The target is eS17, a protein of the small ribosomal subunit, here from archaea of the Nitrososphaerota. The binder is a nanobody of 126 residues.

Target sequence: MDRIRRISQTLLQRYPDRFTTDFEKNKEVLSELTIISSKTLRNHIAGYITKTLKTGSEEKEVIEAEAQAVQ

Starting nanobody: DVQLVESGGGLVQAGGSLRLSCAASGFTLSSYNMYWGRQAPGKGREWVSGISAGDGSTAYASSVKGRFTISRDNAKNTLYLQMNNLKPEDTALYYCVKDLEITEYMVKDMNANLYWGQGTQVTVSS

The two are predicted to dock like this:
Amino acid sequence: MDRIRRISQTLLQRYPDRFTTDFEKNKEVLSELTIISSKTLRNHIAGYITKTLKTGSEEKEVIEAEAQAVQ
Amino acid sequence: DVQLVESGGGLVQAGGSLRLSCAASGFTLSSYNMYWGRQAPGKGREWVSGISAGDGSTAYASSVKGRFTISRDNAKNTLYLQMNNLKPEDTALYYCVKDLEITEYMVKDMNANLYWGQGTQVTVSS
């Protein structure tokens, strides 16, 4: 069951510009913006958001490299 | 058609009590996280309290914890805020606020995309 993914995805949609690739900063942002039922759940959500944004940054780099390689 | 109508505000002396009501229509109140927010003269909006969809878990700003109680009556589709031991700094326009999303977390950010009622004035004299 992917409760962490559902919550994380709605937060990224609601706040597309508030989160970063810094886990500790994302925990602080999450505490400023929301109330989540447990610290463990909040920390897992912050981790998921951080990973999602790091993966997105890596994916963009790969797409740009692939576009350049075609030339 | 979503509507939130606050009532129960008024003038009260410090130490007194008021009970605010928010009659909701156009949606099922218990399906959404609901909040009370307030705005003092010349200040920004402040999150005061929230009650979660479903199980009704509650949360409070530190400035009101122990004095204010949020509740709801699902049969009447009405949200309440019981305010005890009122202080002059509680003077504000109090708003019933509906979350626009069905989520498993509550929102404290008063700049979020939320639905606000018209408000009911609470004035606490010293």
């Amino acid at each position: 069951m992917d409760r962490i993914r559902r919550i994380s995805q709605t937060l990224l949609q609601r706040y597309p510009d508030r989160f970063t690739t810094d886990f500790e900063k994302n925990k602080e942002v999450l505490s400023e913006l929301t109330i989540i039922s447990s610290k463990t759940l909040r920390n897992h959500i912050a981790g998921y958001i951080t990973k999602t944004l790091k993966t997105g940054s890596e994916e963009k780099e790969v797409i740009e490299a692939e576009a350049q390689a075609v030339q | 058609d979503v509507q939130l109508v606050e009532s129960g505000g008024g003038l009260v002396q410090a130490g007194g009590s008021l009970r605010l009501s928010c009659a909701a229509s156009g949606f099922t109140l218990s399906s959404y996280n609901m909040y009370w927010g307030r705005q003092a003269p010349g200040k920004g909006r402040e999150w005061v309290s929230g009650i979660s969809a479903g199980d009704g878990s509650t949360a409070y700003a530190s400035s009101v914890k122990g004095r204010f109680t949020i509740s709801r009556d699902n049969a009447k589709n009405t949200l309440y805020l019981q305010m005890n031991n009122l202080k002059p700094e509680d003077t504000a326009l109090y708003y019933c606020v509906k979350d626009l999303e069905i989520t498993e977390y509550m929102v404290k950010d008063m700049n979020a995309n939320l639905y606000w009622g018209q408000g009911t004035q609470v004035t606490v004299s010293s």

Both chains are numbered sequentially, without an antibody numbering scheme. The site combines a helical face of the target, including Arg6, Ile7, Leu11 and Arg14, with the adjacent loop residue Tyr15 and the stretch from Ser31 to Ile36, where a helix gives way to a loop. The starting nanobody meets it mostly through CDR3, its third binding loop, while its framework Trp47 and CDR2 Ala59 rest against the target's Ile35. All structures and binding changes here come from a computer model's assessment of each interface, not from measurement.

The first mutant changes the nanobody's tyrosine 105 to glutamate and is predicted to weaken binding greatly. Like every swap that follows, it lies in CDR3. The tyrosine packs against the target's Ile7, Leu11 and Thr34, but with glutamate the model cannot place the nanobody reliably. A charged carboxylate is probably a poor substitute for a broad ring on this largely nonpolar patch.

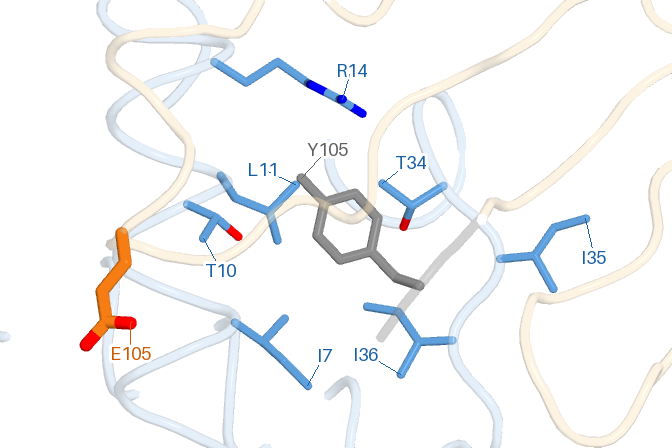
Tyrosine 105 to glutamate, overlaid on the earlier pose near Ile7, Leu11 and Thr34, with the old side chain gray, the new one orange and target residues blue. Only one of the repeated predictions is pictured each time, with dashes for its possible hydrogen bonds; the text counts only contacts that most of the models share.

Swapping methionine 106 to leucine has essentially no predicted effect. The methionine packs on the target's Ile35 and shares a backbone hydrogen bond with it. Leucine gives up the packing but keeps the bond, which suggests that the main chain does the more useful work here. The starting design remains the best design so far.

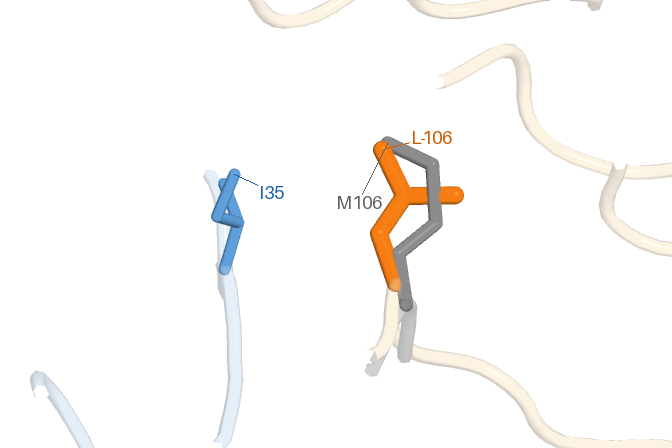
Methionine 106 to leucine, beside the target's Ile35.

For tyrosine 105 to glycine, the predicted effect is strongly negative. Glycine has no side chain to cover the target's Ile7, Leu11 and Thr34, and no dependable binding mode emerges. Since this swap adds no charge, losing the ring appears to be damaging in itself.

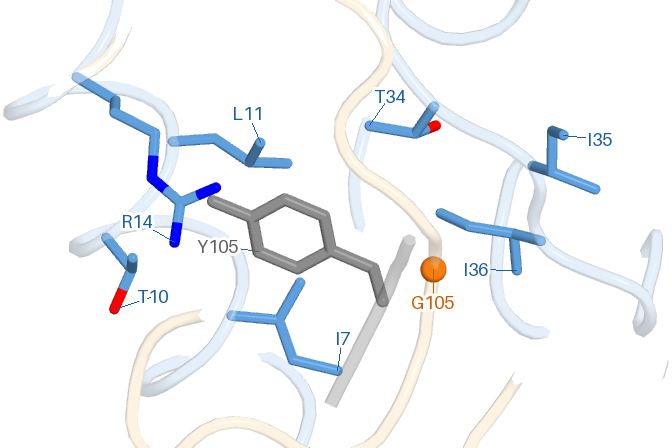
Tyrosine 105 to glycine, with the target's Ile7, Leu11 and Thr34 among the residues drawn.

Changing valine 107 to threonine is predicted to strengthen binding. Valine only grazes the target's Arg14, Tyr15, Leu33 and Thr34, and threonine, similar in shape but bearing a hydroxyl, just brushes Tyr15 and Leu33. The larger changes occur elsewhere. The salt bridge to the target's Arg14 passes from the nanobody's Asp99 to its Glu101, while its Asp109 loses both packing and a backbone hydrogen bond with the target's Leu33. The loop may settle more favorably, though this exchange of contacts does not clearly explain the gain. The Thr107 mutant becomes the best design so far.

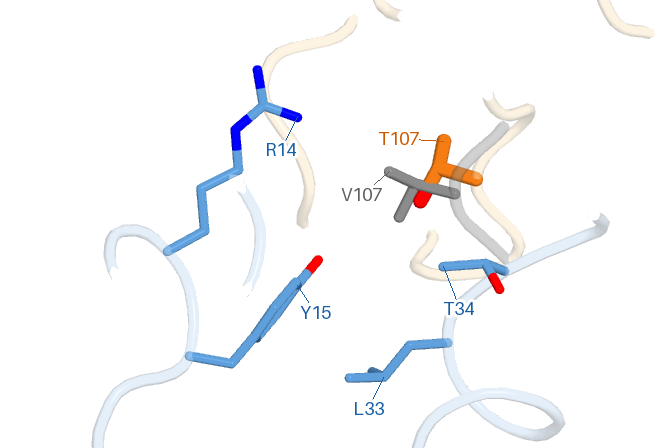
Valine 107 to threonine, near the target's Arg14, Tyr15, Leu33 and Thr34.

Predicted binding stays about level when the next mutant takes threonine 103 to leucine. Threonine hardly reaches the target's Arg14, whereas the longer leucine packs against it. Meanwhile, the nanobody's Glu101 stops packing on that arginine, and its Tyr105 loses a hydrogen bond it has been making to the same residue. Gain and losses may cancel, and the swap is not kept.

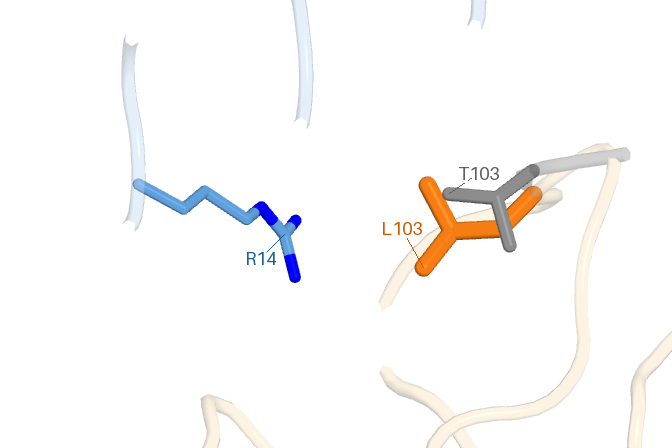
Threonine 103 to leucine, beside the target's Arg14.

Aspartate 109 to tryptophan is predicted to weaken binding severely. The aspartate packs against the target's Tyr15 and hydrogen bonds to it, while the tryptophan mutant has no trustworthy placement on the target. A bulky indole cannot accept a hydrogen bond as a carboxylate does, and it may also crowd the site.

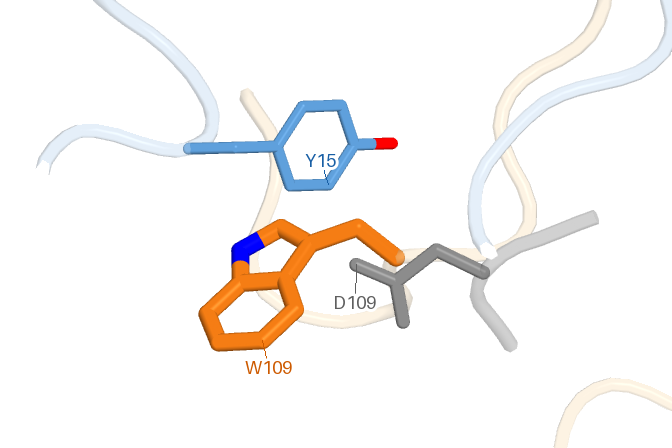
Aspartate 109 to tryptophan, beside the target's Tyr15.

The next mutant combines tyrosine 105 to glutamate, threonine 107 to valine and lysine 108 to glutamate, and the predicted effect is heavily negative. In the best design so far, Lys108 lies along the target from Glu32 to Ile35, hydrogen bonds to the backbone of Ser31 and pairs its own backbone with that of Leu33. The mutant cannot be positioned with confidence. Putting a negative charge near the target's Glu32 may hurt, but the swap at 105 is very harmful alone and the one at 107 undoes a gain, so the blame cannot be apportioned.

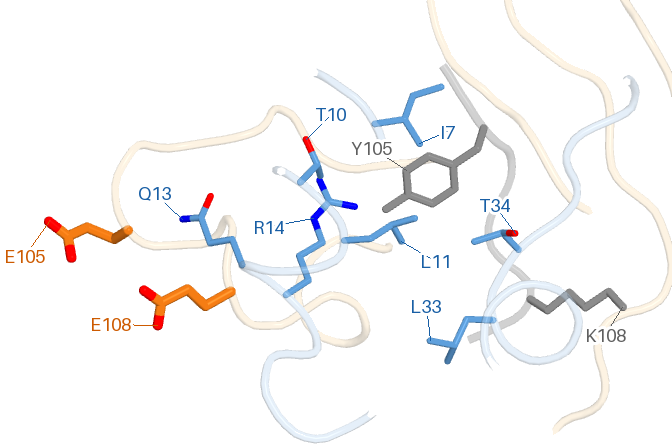
Lysine 108 to glutamate and tyrosine 105 to glutamate, overlaid on the earlier pose near the target's Ile7, Leu11, Arg14, Leu33 and Thr34.

A large drop in predicted binding follows from swapping lysine 108 to phenylalanine. The lysine's contacts from Ser31 to Ile35 of the target give way to an uncertain pose. Phenylalanine offers nonpolar surface, but it is rigid, uncharged and unable to donate a side-chain hydrogen bond to the backbone of Ser31, any of which could matter.

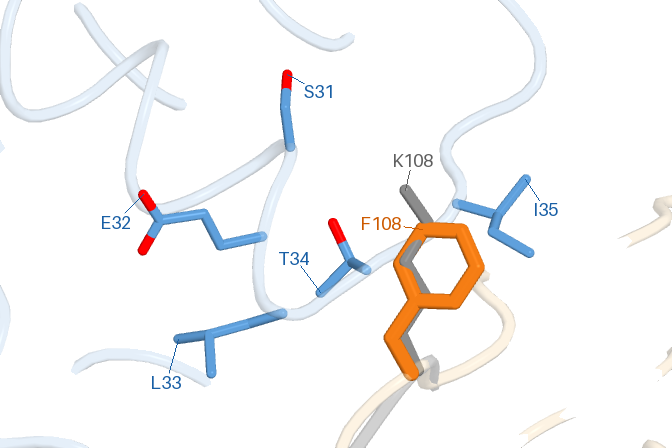
Lysine 108 to phenylalanine, along the target's Ser31 to Ile35.

With lysine 108 to arginine, the predicted effect is neutral. Arginine reproduces the hydrogen bond to the target's Ser31, the backbone pairing with Leu33 and the packing from Glu32 to Ile35. The position seems to suit a long, flexible side chain with a positive, hydrogen-donating tip. Arginine brings no advantage, so lysine stays.

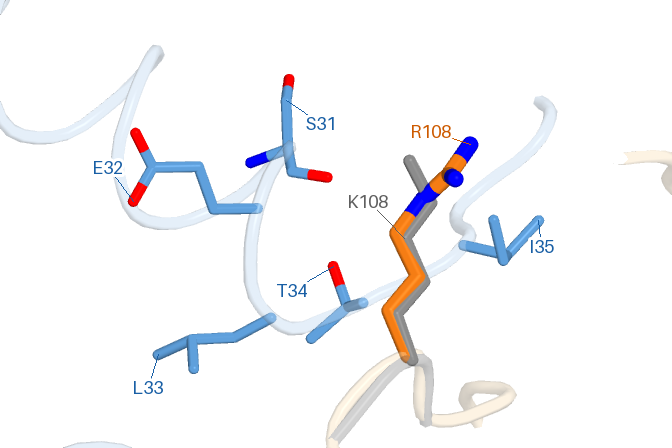
Lysine 108 to arginine, along the target's Ser31 to Ile35.

The mutant with glutamate 104 to leucine is predicted to weaken binding. Glutamate forms a salt bridge with the target's Arg6 and packs on Ile7. Leucine packs on both but cannot pair with the charge, and the nanobody's Glu101 also loses its packing on the target's Arg14. Nonpolar contact apparently does not make up for the salt bridge.

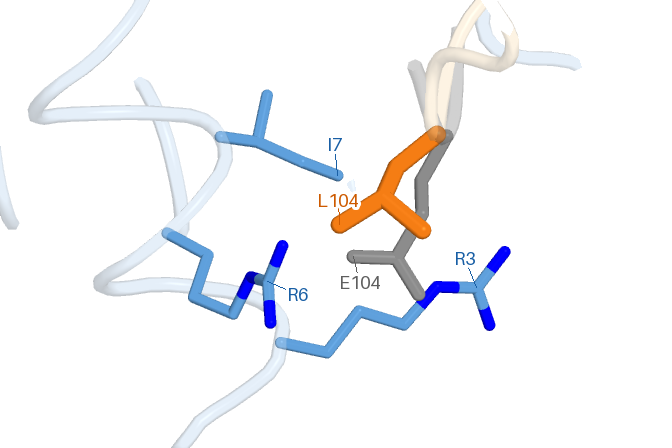
Glutamate 104 to leucine, near the target's Arg3, Arg6 and Ile7.

Another mutant combines threonine 103 to leucine, methionine 106 to leucine and alanine 112 to lysine, and its predicted effect is positive. Leu103 packs on the target's Arg14, while the nanobody's Glu101 ceases to do so. Leu106 keeps the backbone bond to the target's Ile35 without the methionine's packing. Where Ala112 makes no lasting contact, Lys112 reaches the target's Arg14 and Tyr15, probably packing through its hydrocarbon chain. Each leucine makes little difference alone in the earlier mutants, but the lysine is not tested alone, so the gain belongs to the combination. All three swaps pass into the best design so far.

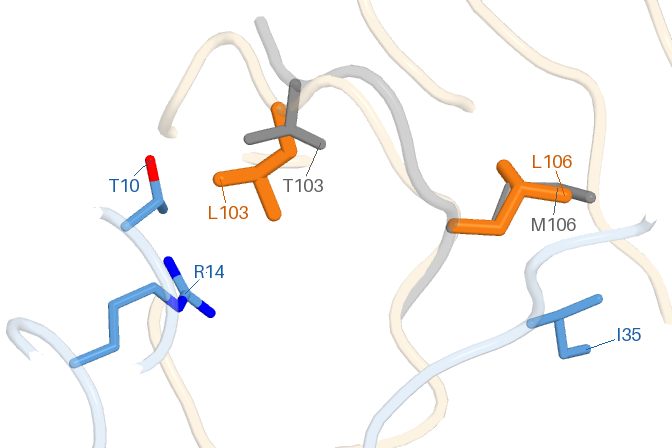
Methionine 106 to leucine and threonine 103 to leucine, with the target's Thr10, Arg14 and Ile35.

Swapping asparagine 113 to glycine is predicted to strengthen binding. Either residue makes only glancing contact with the target's Arg14, but with glycine the neighboring Lys112 gains a hydrogen bond to that arginine's backbone. Glycine allows main-chain angles that most residues resist, which may help the lysine into position. This mutant is now the best design so far.

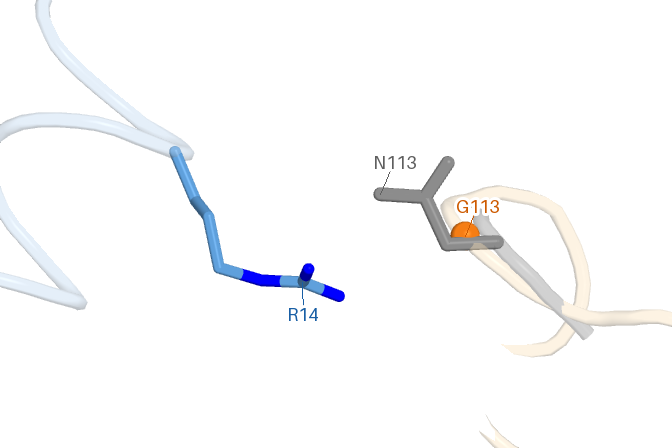
Asparagine 113 to glycine, near the target's Arg14.

Returning leucine 103 to threonine has a strongly negative predicted effect. Packing on the target's Arg14 dwindles to a slight touch. The same two residues perform about equally in the earlier background, so the leucine's value evidently depends on the rest of the loop. Perhaps it now works with Lys112 to enclose the arginine.

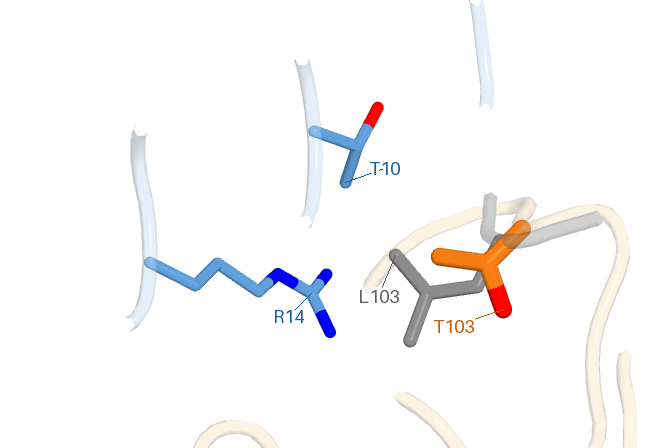
Leucine 103 to threonine, near the target's Thr10 and Arg14.

For glutamate 104 to glycine, the predicted effect is negative. The salt bridge to the target's Arg6 disappears along with the packing on Arg6 and Ile7, leaving faint contact with Arg3 and Ile7. The backbone of the nanobody's Lys112 gains a hydrogen bond to the target's Arg14, apparently too little to compensate. Together with the leucine mutant, this points to the value of a negative charge at 104.

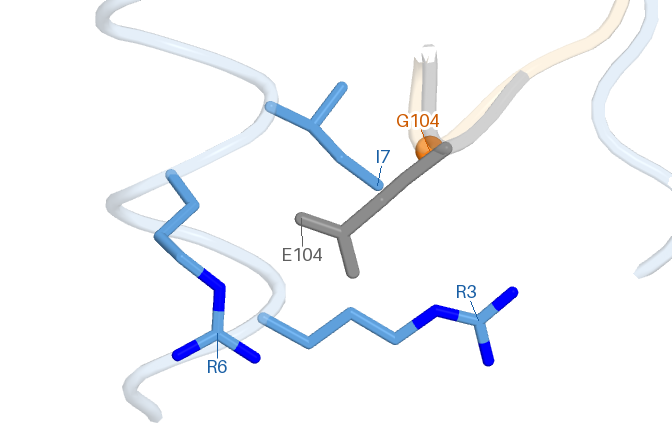
Glutamate 104 to glycine, near the target's Arg3, Arg6 and Ile7.

Changing tyrosine 105 to glutamine is predicted to weaken binding sharply. At this stage the tyrosine packs on the target's Ile7, Leu11, Thr34 and Ile36 and hydrogen bonds to Arg14. With glutamine, the model finds no convincing arrangement of the pair. Glutamine can form hydrogen bonds but, like glutamate and glycine, lacks the broad ring that this patch seems to need.

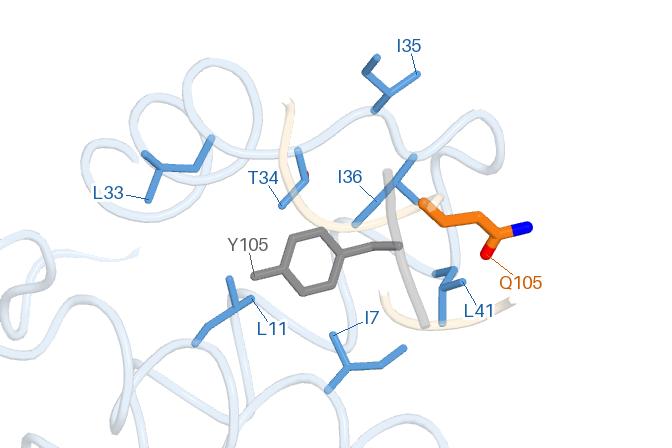
Tyrosine 105 to glutamine, with the target's Ile7, Leu11, Thr34 and Ile36 among the residues drawn.

Together, glutamate 101 to tyrosine, tyrosine 105 to serine and lysine 108 to tryptophan have a very negative predicted effect. They remove the carboxylate that pairs with the target's Arg14, the ring over Ile7 and Leu11, and the amine that reaches Ser31, and no reliable pose remains. The result agrees with earlier swaps at 105 and 108 but says nothing separate about position 101.

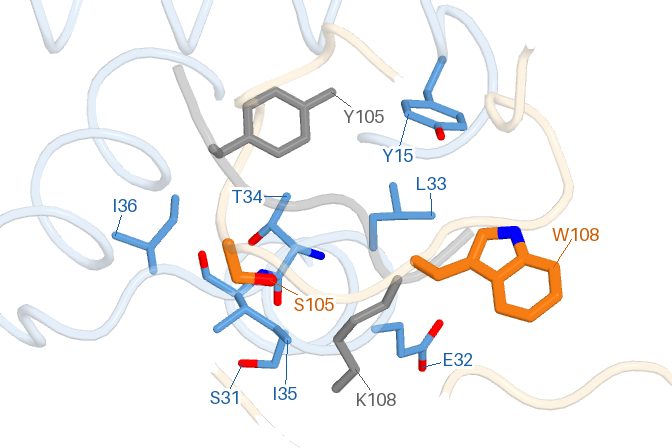
Tyrosine 105 to serine and lysine 108 to tryptophan, overlaid on the earlier pose near the target's Tyr15 and Ser31 to Ile36.

The mutant with aspartate 109 to asparagine is predicted to weaken binding greatly. Aspartate hydrogen bonds to and packs on the target's Tyr15, whereas with asparagine the nanobody's placement becomes uncertain. The two side chains are nearly the same size, so bulk cannot account for both this result and the tryptophan one. The likelier common cause is loss of the charged carboxylate, a strong hydrogen bond acceptor.

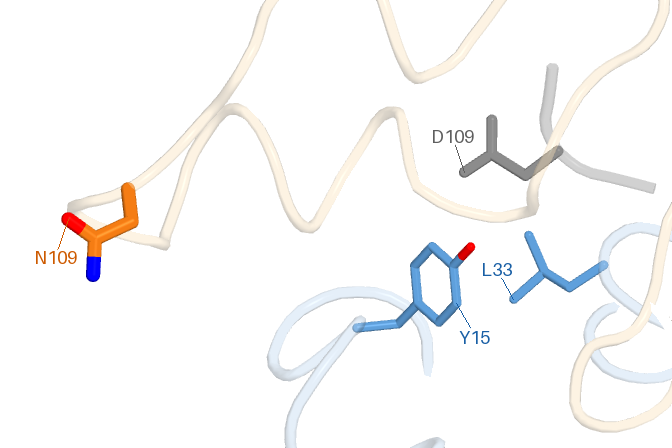
Aspartate 109 to asparagine, overlaid on the earlier pose near the target's Tyr15 and Leu33.

Taking leucine 103 to glycine gives a large negative predicted effect. Glycine keeps no steady contact with the target, and the nanobody's Lys112 also stops packing on the target's Arg14. This supports the idea that, in this version of the loop, the leucine helps organize the contacts around the arginine.

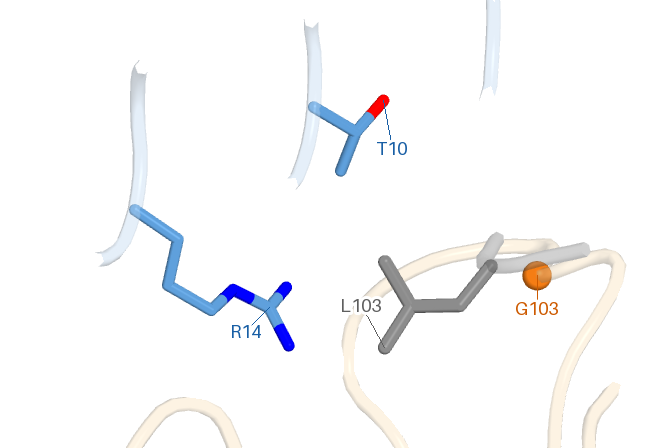
Leucine 103 to glycine, near the target's Thr10 and Arg14.

The best design overall is the mutant that introduces Gly113, which also carries Leu103, Leu106, Thr107 and Lys112. It is predicted to bind far more strongly than the starting nanobody, with a confidently modelled interface.

Final nanobody: DVQLVESGGGLVQAGGSLRLSCAASGFTLSSYNMYWGRQAPGKGREWVSGISAGDGSTAYASSVKGRFTISRDNAKNTLYLQMNNLKPEDTALYYCVKDLEILEYLTKDMNKGLYWGQGTQVTVSS

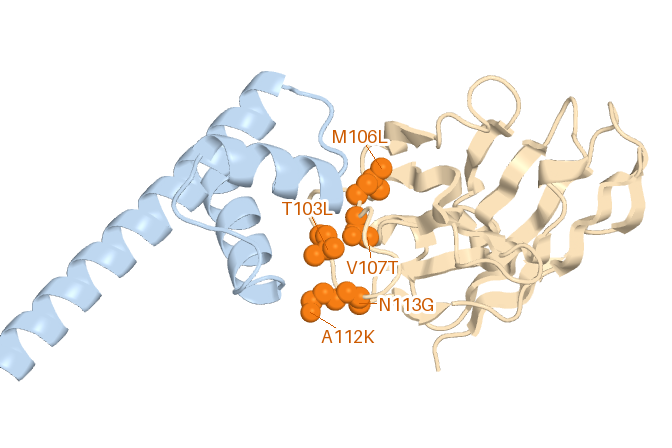
The final complex, with the target pale blue, the nanobody pale orange and side chains that differ from the start as orange spheres.

Against this target, the predictions favor an interface carried by the nanobody's Tyr105, Lys108 and Asp109. They call for a broad ring at 105 over the target's Ile7, Leu11, Thr34 and Ile36, lysine or arginine at 108 to reach the backbone of Ser31, and a carboxylate at 109 facing Tyr15. Glutamate is preferred at 104, opposite the target's Arg6, while methionine and leucine serve equally at 106, where the backbone pairs with Ile35. Around the target's Arg14, the favored arrangement combines a salt bridge from Glu101 with packing from Leu103 and Lys112, apparently helped by Thr107 and Gly113. The swaps to avoid, by these predictions, are those that remove the ring at 105, put an aromatic at 108, take the negative charge from 104 or 109, or shrink Leu103 once the rest of this loop is in place.